The target is the RNA polymerase sigma factor SigV from Bacillaceae, possibly just one domain of it.

Target sequence: MDHISLVKKAINGNEKAFESLVKIESEKLYKTAFLYVGNKDDALDVLQETIYKAFISVDQVKQPQFFSTWLTKILIRTAYDVIRRRKKIVLDGKKHGSGSHASF

Starting nanobody, numbered sequentially along the chain: QVQLQESGGGLVQAGGSLRLSCAASGSSISGVVVGWYRQAPGKEREFVAAIRSDGSTDYADSVKGRFTISRDNAKNTVYLQMNSLKPEDTAVYYCAVFPLAGGFRIYWGQGTQVTVSS

The two are predicted to dock like this:
């Protein structure tokens, strides 16, 4: 099944089409997330949150050919959100002598 | 493989409260995103609330200030406290776990009916 046909189905609420598209994109998305967050566990969190956010908003994709760009934008925004949350955890951990999430 | 069981639905008068539970088995849900969705007759399933692995939460605009999602890791259960219920909240409520290691499949519960009478 071609990619555009899967995207059209996902936009119209087809959950299996959405899952297939995410699976197709998953290696690229993971590698991109890893570039931003620098460790496996945070990259997997970014990937999972991206899937969650994309699922609730995939009907907002106006033209099917923009799906991959749209999904990558969600992933990048999610990566920055994770970095921000991890900075908060690190600051709280420094107060108690905990380790840093900056290491990988 | 995770299995989800919703409970706590029922008939309630407008302005009332209900607490929904989503009990998980087969896998821990402490490190994952868990969401609540609802589907009214003749409508598409819509997002209600989600809780992330770090405890941060998201809500649909239509439920902000009235609904609260929470998680009890010891019981492997997620809750949806629904206050100030309105007739438009009438729906089947589903919990969902977003993809875990081993796939990109979204896991859904069977749903629990919430009916809000005027």
């Amino acid at each position: 099944m071609d990619h555009i046909s899967l995207v059209k189905k996902a936009i119209n609420g087809n959950e299996k089409a959405f899952e297939s598209l995410v699976k197709i994109e998953s290696e690229k998305l993971y590698k991109t997330a890893f570039l931003y967050v620098g460790n496996k566990d945070d990259a997997l969190d970014v990937l999972q949150e991206t899937i969650y956010k994309a699922f609730i908003s995939v009907d907002q994709v106006k033209q099917p050919q923009f799906f991959s760009t749209w999904l990558t934008k969600i992933l990048i925004r999610t990566a920055y959100d994770v970095i921000r949350r991890r900075k908060k955890i690190v600051l709280d951990g420094k107060k108690h002598g905990s380790g840093s999430h900056a290491s990988f | 493989q995770v299995q989800l069981q919703e409970s706590g639905g029922g008939l309630v008068q407008a302005g009332g409260s209900l607490r929904l539970s989503c009990a998980a088995s087969g896998s821990s849900i402490s490190g994952v995103v868990v969401g609540w969705y609802r589907q009214a007759p003749g409508k598409e399933r819509e997002f209600v609330a989600a809780i992330r692995s770090d405890g941060s939460t998201d809500y649909a605009d239509s439920v902000k200030g009235r609904f609260t999602i929470s998680r009890d890791n010891a019981k492997n259960t997620v809750y949806l406290q629904m206050n100030s219920l309105k007739p438009e909240d009438t729906a089947v409520y589903y919990c969902a776990v977003f993809p875990l290691a081993g796939g990109f499949r979204i896991y859904w519960g069977q749903g629990t009916q919430v009916t809000v009478s005027s």

All structures and binding effects here are predictions drawn from modelled interfaces, not measurements.

What happens to binding in the R52D and F98Y variant? It likely drops sharply, so the starting design remains the incumbent. In CDR2, R52 forms a salt bridge with target E49, while CDR3's F98 rests against target Y52 and F55. The variant has no reliable pose, but an aspartate facing E49 could turn attraction into repulsion.

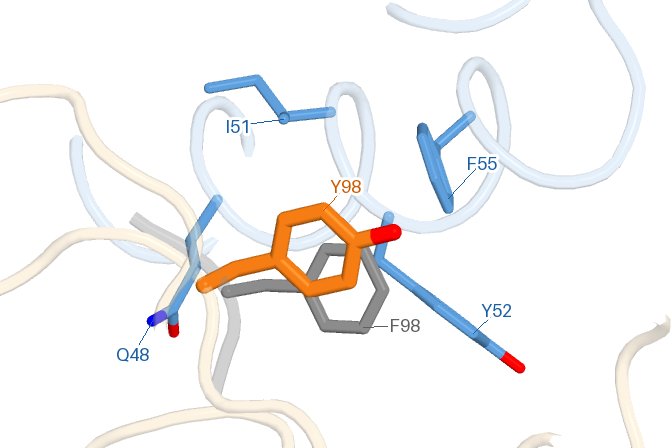
F98Y, overlaid on the earlier design's pose, with the old side chain gray, the new one orange and target Q48, I51, Y52 and F55 blue. Each close-up shows one of several predicted models, with close polar atoms joined by dashes; the description keeps to bonds found in a majority of the models.

Should F98Y alone bind worse than the incumbent? No, it is predicted to bind better and is carried forward. Tyrosine keeps the backbone hydrogen bond to target Q48, and its ring now meets I51 instead of Y52 and F55. The gain points to R52D as the earlier pair's liability.

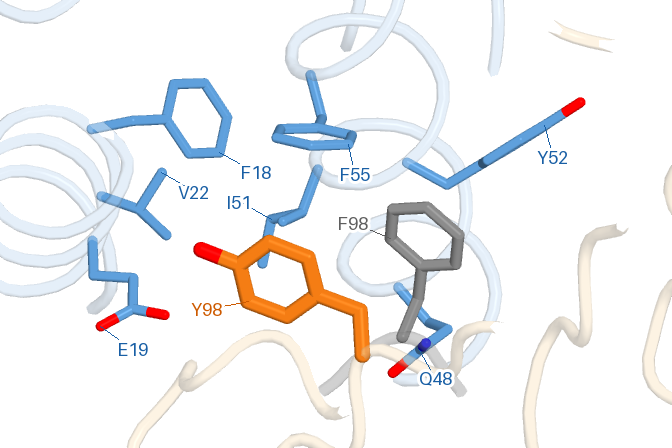
F98Y with target Q48, I51, Y52 and F55.

Would V32N with S53T make the binder better? Probably, yes, and both edits join the incumbent. In CDR1, asparagine only grazes target Q48, where valine packed, but binder G31 gains a backbone hydrogen bond to it. In CDR2, threonine keeps serine's hydrogen bond to target D45. The new bond may help, though neither edit can be credited alone.

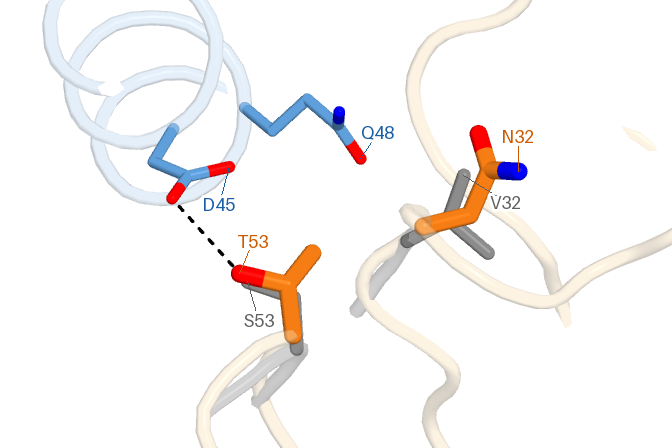
V32N and S53T with target D45 and Q48.

Does the R105F variant hold onto the target as well as before? No, its predicted hold is much weaker. This CDR3 arginine only brushes target E19, whereas phenylalanine packs against it. The closer contact may be a poor trade for a positive charge near an acidic residue.

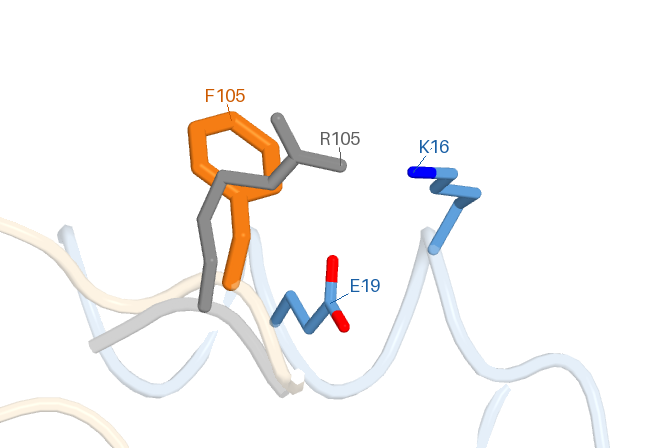
R105F with target K16 and E19.

What does F104Q do to binding? It likely lowers it. The CDR3 phenylalanine lies against target V22, S26, L47 and I51, while glutamine contacts only K23. A polar side chain seems ill suited to this largely hydrophobic patch.

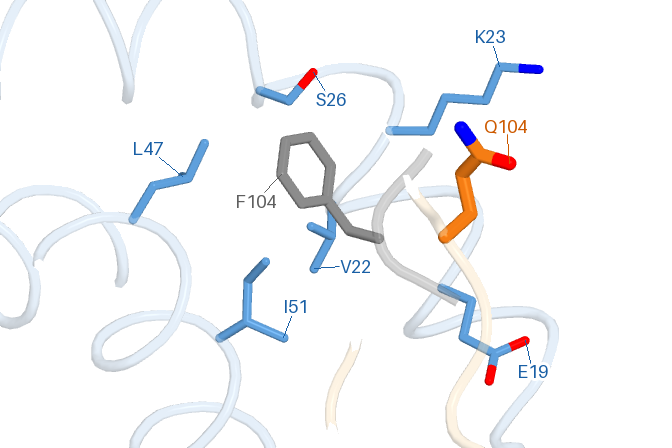
F104Q with target V22, K23, S26, L47 and I51.

Is R105M expected to bind worse than the incumbent? Yes, worse. Methionine presses against target E19 more closely than arginine does, but is uncharged. Length and flexibility apparently cannot replace the charge.

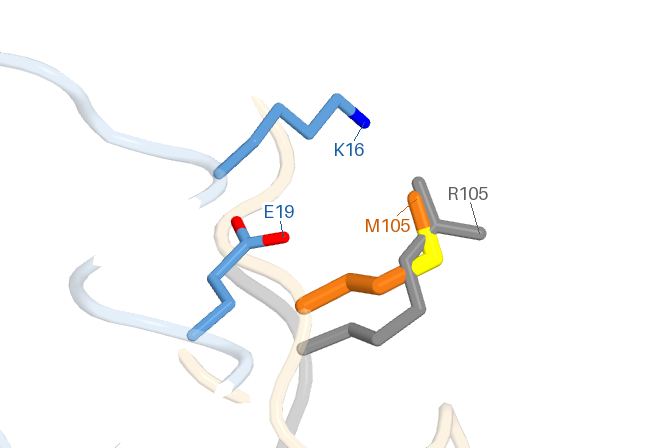
R105M with target K16 and E19.

Would N32S improve the binder? Probably not; it looks much worse. Asparagine and serine both make only glancing contact with target Q48, so the contacts do not explain the loss.

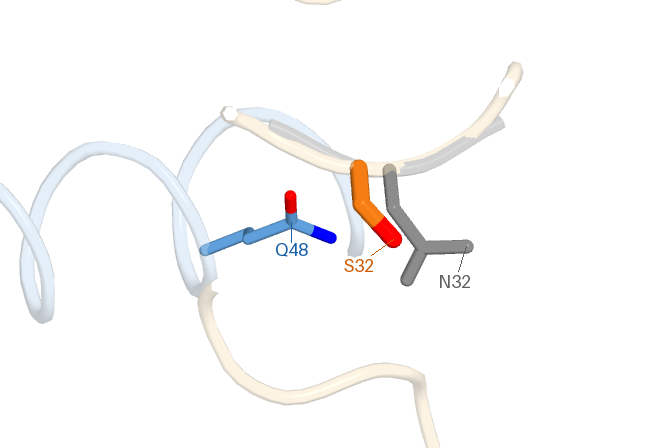
N32S with target Q48.

Does the Y98W variant keep its hold on the target? No, it is predicted to hold far less well. In the current incumbent, Y98 sits against target Y52 and F55. Tryptophan keeps both and adds I51, but its larger ring may fit the space poorly.

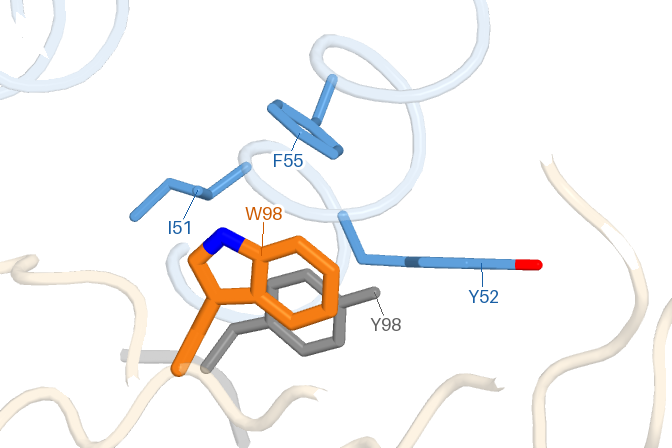
Y98W with target I51, Y52 and F55.

How does binding change with D54S and Y98L? It likely falls steeply. The edits remove CDR2's salt bridges to target R85 and R86, along with the ring that meets target Y52 and F55. No dependable pose emerges, and either loss could be responsible.

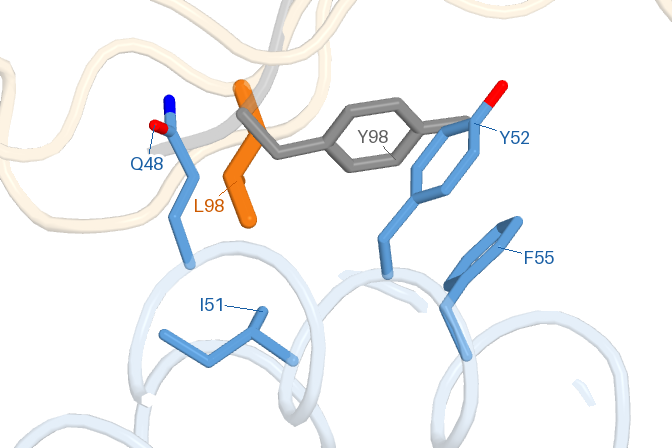
Y98L with target Q48, I51, Y52 and F55.

Should T53R bind worse than the incumbent? Yes, it is predicted to. Arginine replaces the hydrogen bond to target D45 with a salt bridge, but also brings positive charge close to target R86. Binder G31 loses its bond to target Q48 as well, and these costs may outweigh the new pairing.

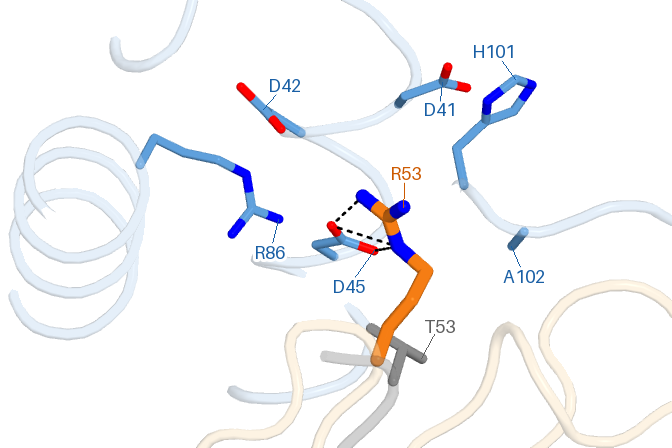
T53R with target D41, D42, D45 and R86.

Would V33Y with D54S make a better binder? Probably not; it looks far worse, and its pose is uncertain. CDR1's V33 nestles against target Q48, E49 and Y52, with a backbone hydrogen bond to Q48. Tyrosine may crowd that spot, while serine gives up the salt bridges to target R85 and R86.

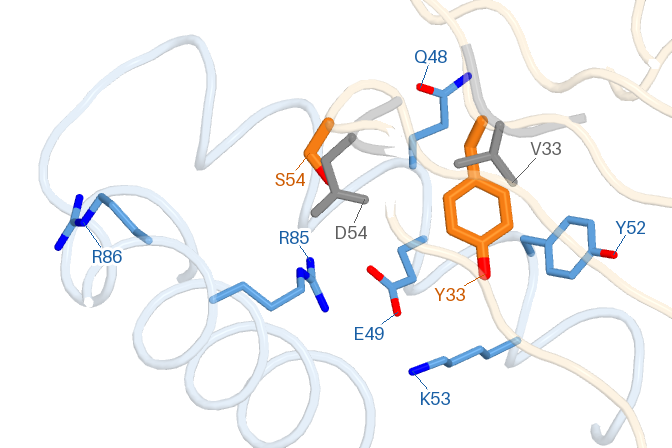
V33Y and D54S with target Q48, E49, Y52, R85 and R86.

Does the D58N variant hold on as well as the incumbent? No, the model has it holding much less well. Both side chains hydrogen-bond from CDR2 to target Y52, so the contacts leave this unexplained. A charged carboxylate may be the better partner for the tyrosine hydroxyl.

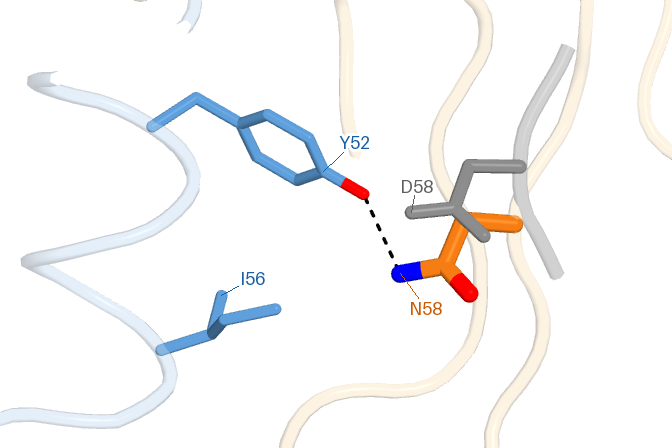
D58N with target Y52 and I56.

What happens to binding with P99S? It likely goes up, and this variant becomes the incumbent. Neither proline nor serine makes lasting contact with the target. However, binder F104 gains target F18 and E19 while leaving S26, suggesting that removing the rigid proline lets CDR3 settle differently.

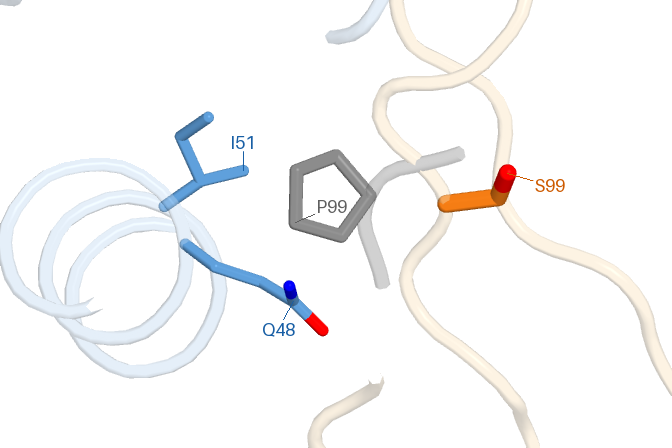
P99S with target Q48 and I51.

Should F104L with I106N bind worse than the incumbent? Yes, far worse by prediction. Of the ring's contacts with target F18, E19, V22 and I51, leucine keeps only V22. Also in CDR3, I106 packs against target E15 and F55 and bonds to E19 through its backbone, whereas asparagine merely skims E19 and F55. Both edits thin the packing, so the blame cannot be divided.

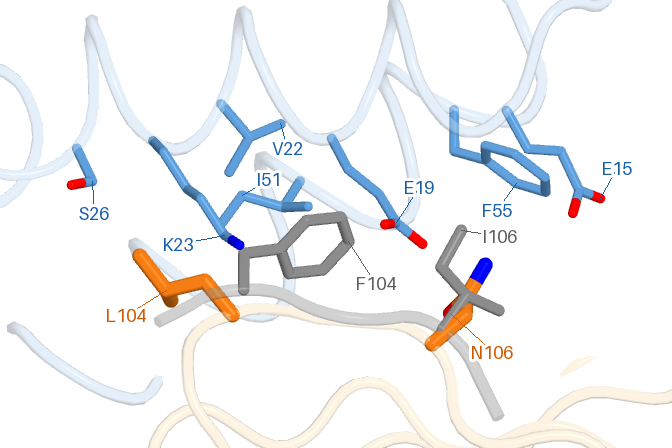
F104L and I106N with target E15, E19, V22, I51 and F55.

Would N32Y with R105Y help? Probably not; the pair looks much worse. Binder Y32 packs more closely against target Q48, Y105 grazes target E19 as arginine did, and binder Y98 loses target F55. Losing the charge at 105 fits the earlier results, though N32Y may contribute.

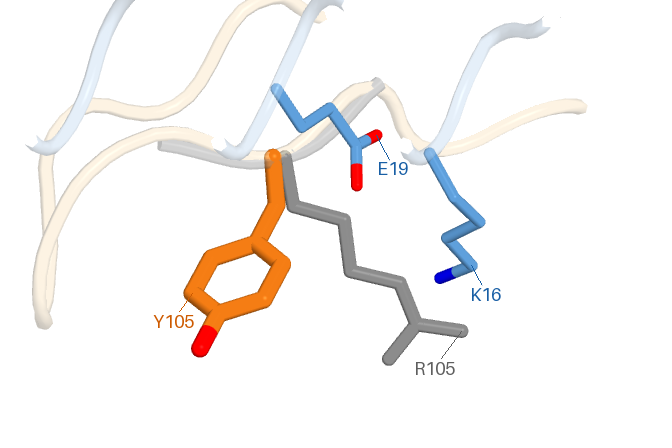
R105Y with target K16 and E19.

Does the F104E variant grip the target as well as before? No, its modelled grip is far weaker. Glutamate leaves target F18, E19, V22 and I51 for K23 and S26, hydrogen-bonding to the latter. Binder Y98 also shifts from target Y52 and F55 to I51. One polar bond seems little compensation for the ring's hydrophobic packing.

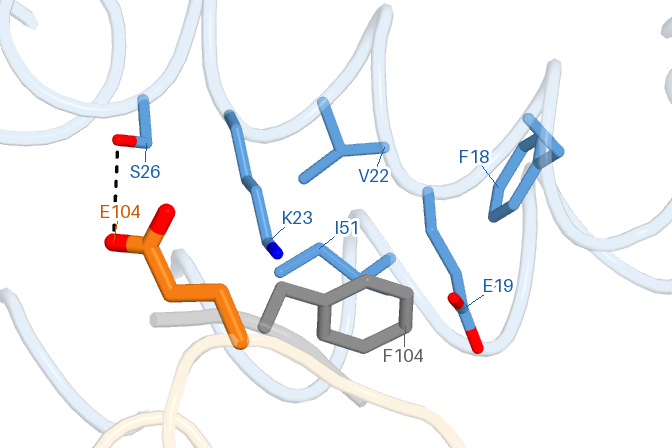
F104E with target F18, E19, V22, K23, S26 and I51.

What becomes of binding with Y98I? It likely drops a long way. Isoleucine keeps target Y52 and gains I51 and a backbone bond to Q48, but loses F55. Binder G31 also loses its bond to target Q48. A branched side chain may fit here less well than tyrosine's flat ring.

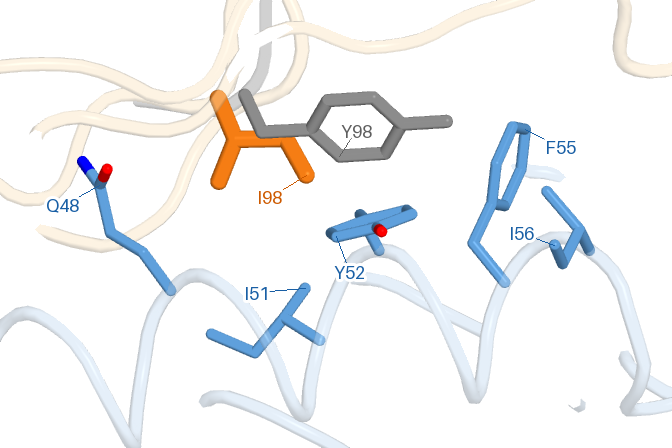
Y98I with target Q48, I51, Y52 and F55.

Is L100F expected to bind worse than the incumbent? Yes, worse. This CDR3 leucine lies against target L47 and Q48, and phenylalanine keeps both while adding I51. Nothing in the contacts accounts for the decline, though the ring may be too bulky.

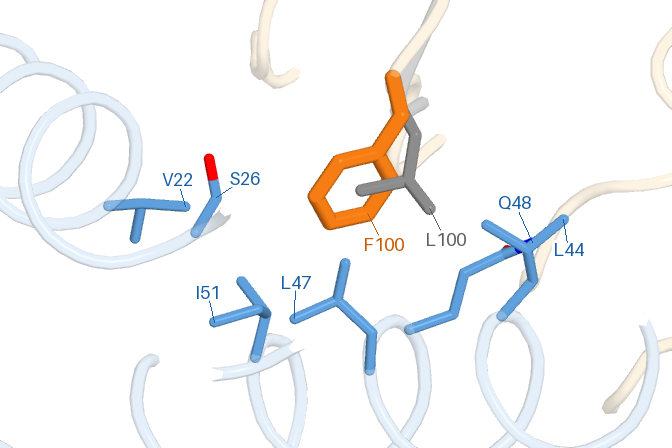
L100F with target L47, Q48 and I51.

Would D54N with L100R make the binder better? Probably not; it looks far worse. Asparagine rests against target R85 but loses both salt bridges. Arginine leaves target L47 for L44 and a salt bridge with D45, while binder T53 and S56 lose their hydrogen bonds to target D45 and R85. The disrupted CDR2 network may outweigh the gains, though neither edit is isolated.

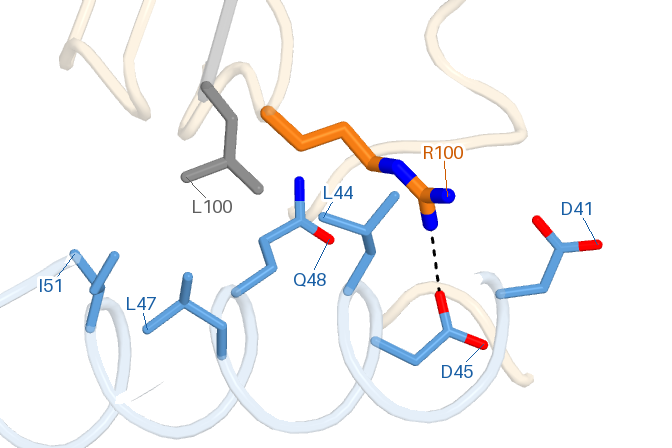
L100R with target L44, D45, L47 and Q48.

The best design overall carries V32N, S53T, F98Y and P99S. It is predicted to bind far better than the starting nanobody, with moderate confidence in the modelled interface.

Final sequence: QVQLQESGGGLVQAGGSLRLSCAASGSSISGNVVGWYRQAPGKEREFVAAIRTDGSTDYADSVKGRFTISRDNAKNTVYLQMNSLKPEDTAVYYCAVYSLAGGFRIYWGQGTQVTVSS

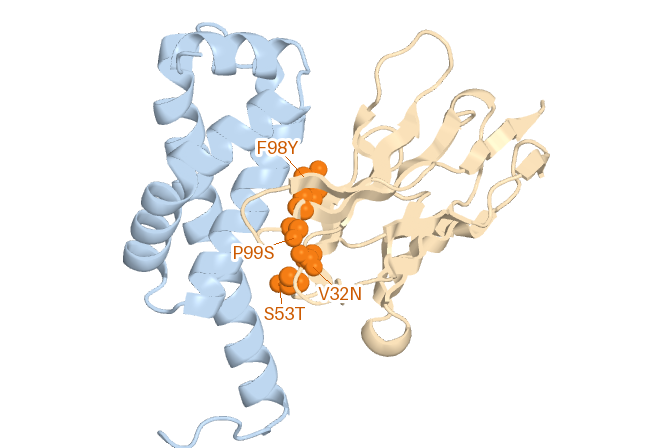
The whole final complex, with the target pale blue, the binder pale orange and the side chains that differ from the start as orange spheres.

What does this target want from a binder? The predictions favor well-fitted hydrophobic side chains across its helices: tyrosine at binder position 98 against target Y52 and F55, phenylalanine at 104 against F18, V22 and I51, and leucine at 100 against L47. Binder V33, I106 and the framework's Y37, F47 and W108 extend that packing, although none is tested alone.

Around this core, the predictions favor keeping the charges: binder R52 opposite target E49, D54 opposite R85 and R86, D58 bonded to Y52, and R105 near E19. The evidence for D54 comes only from paired edits. They also favor asparagine at 32 together with threonine at 53, and serine over proline at 99.

The edits to avoid, on these predictions, are polar residues at 104, larger or aliphatic replacements at 98, extra bulk at 100, arginine at 53, serine at 32 and loss of those charges. An added contact alone is a poor guide, since several variants gain one and are still predicted to bind worse.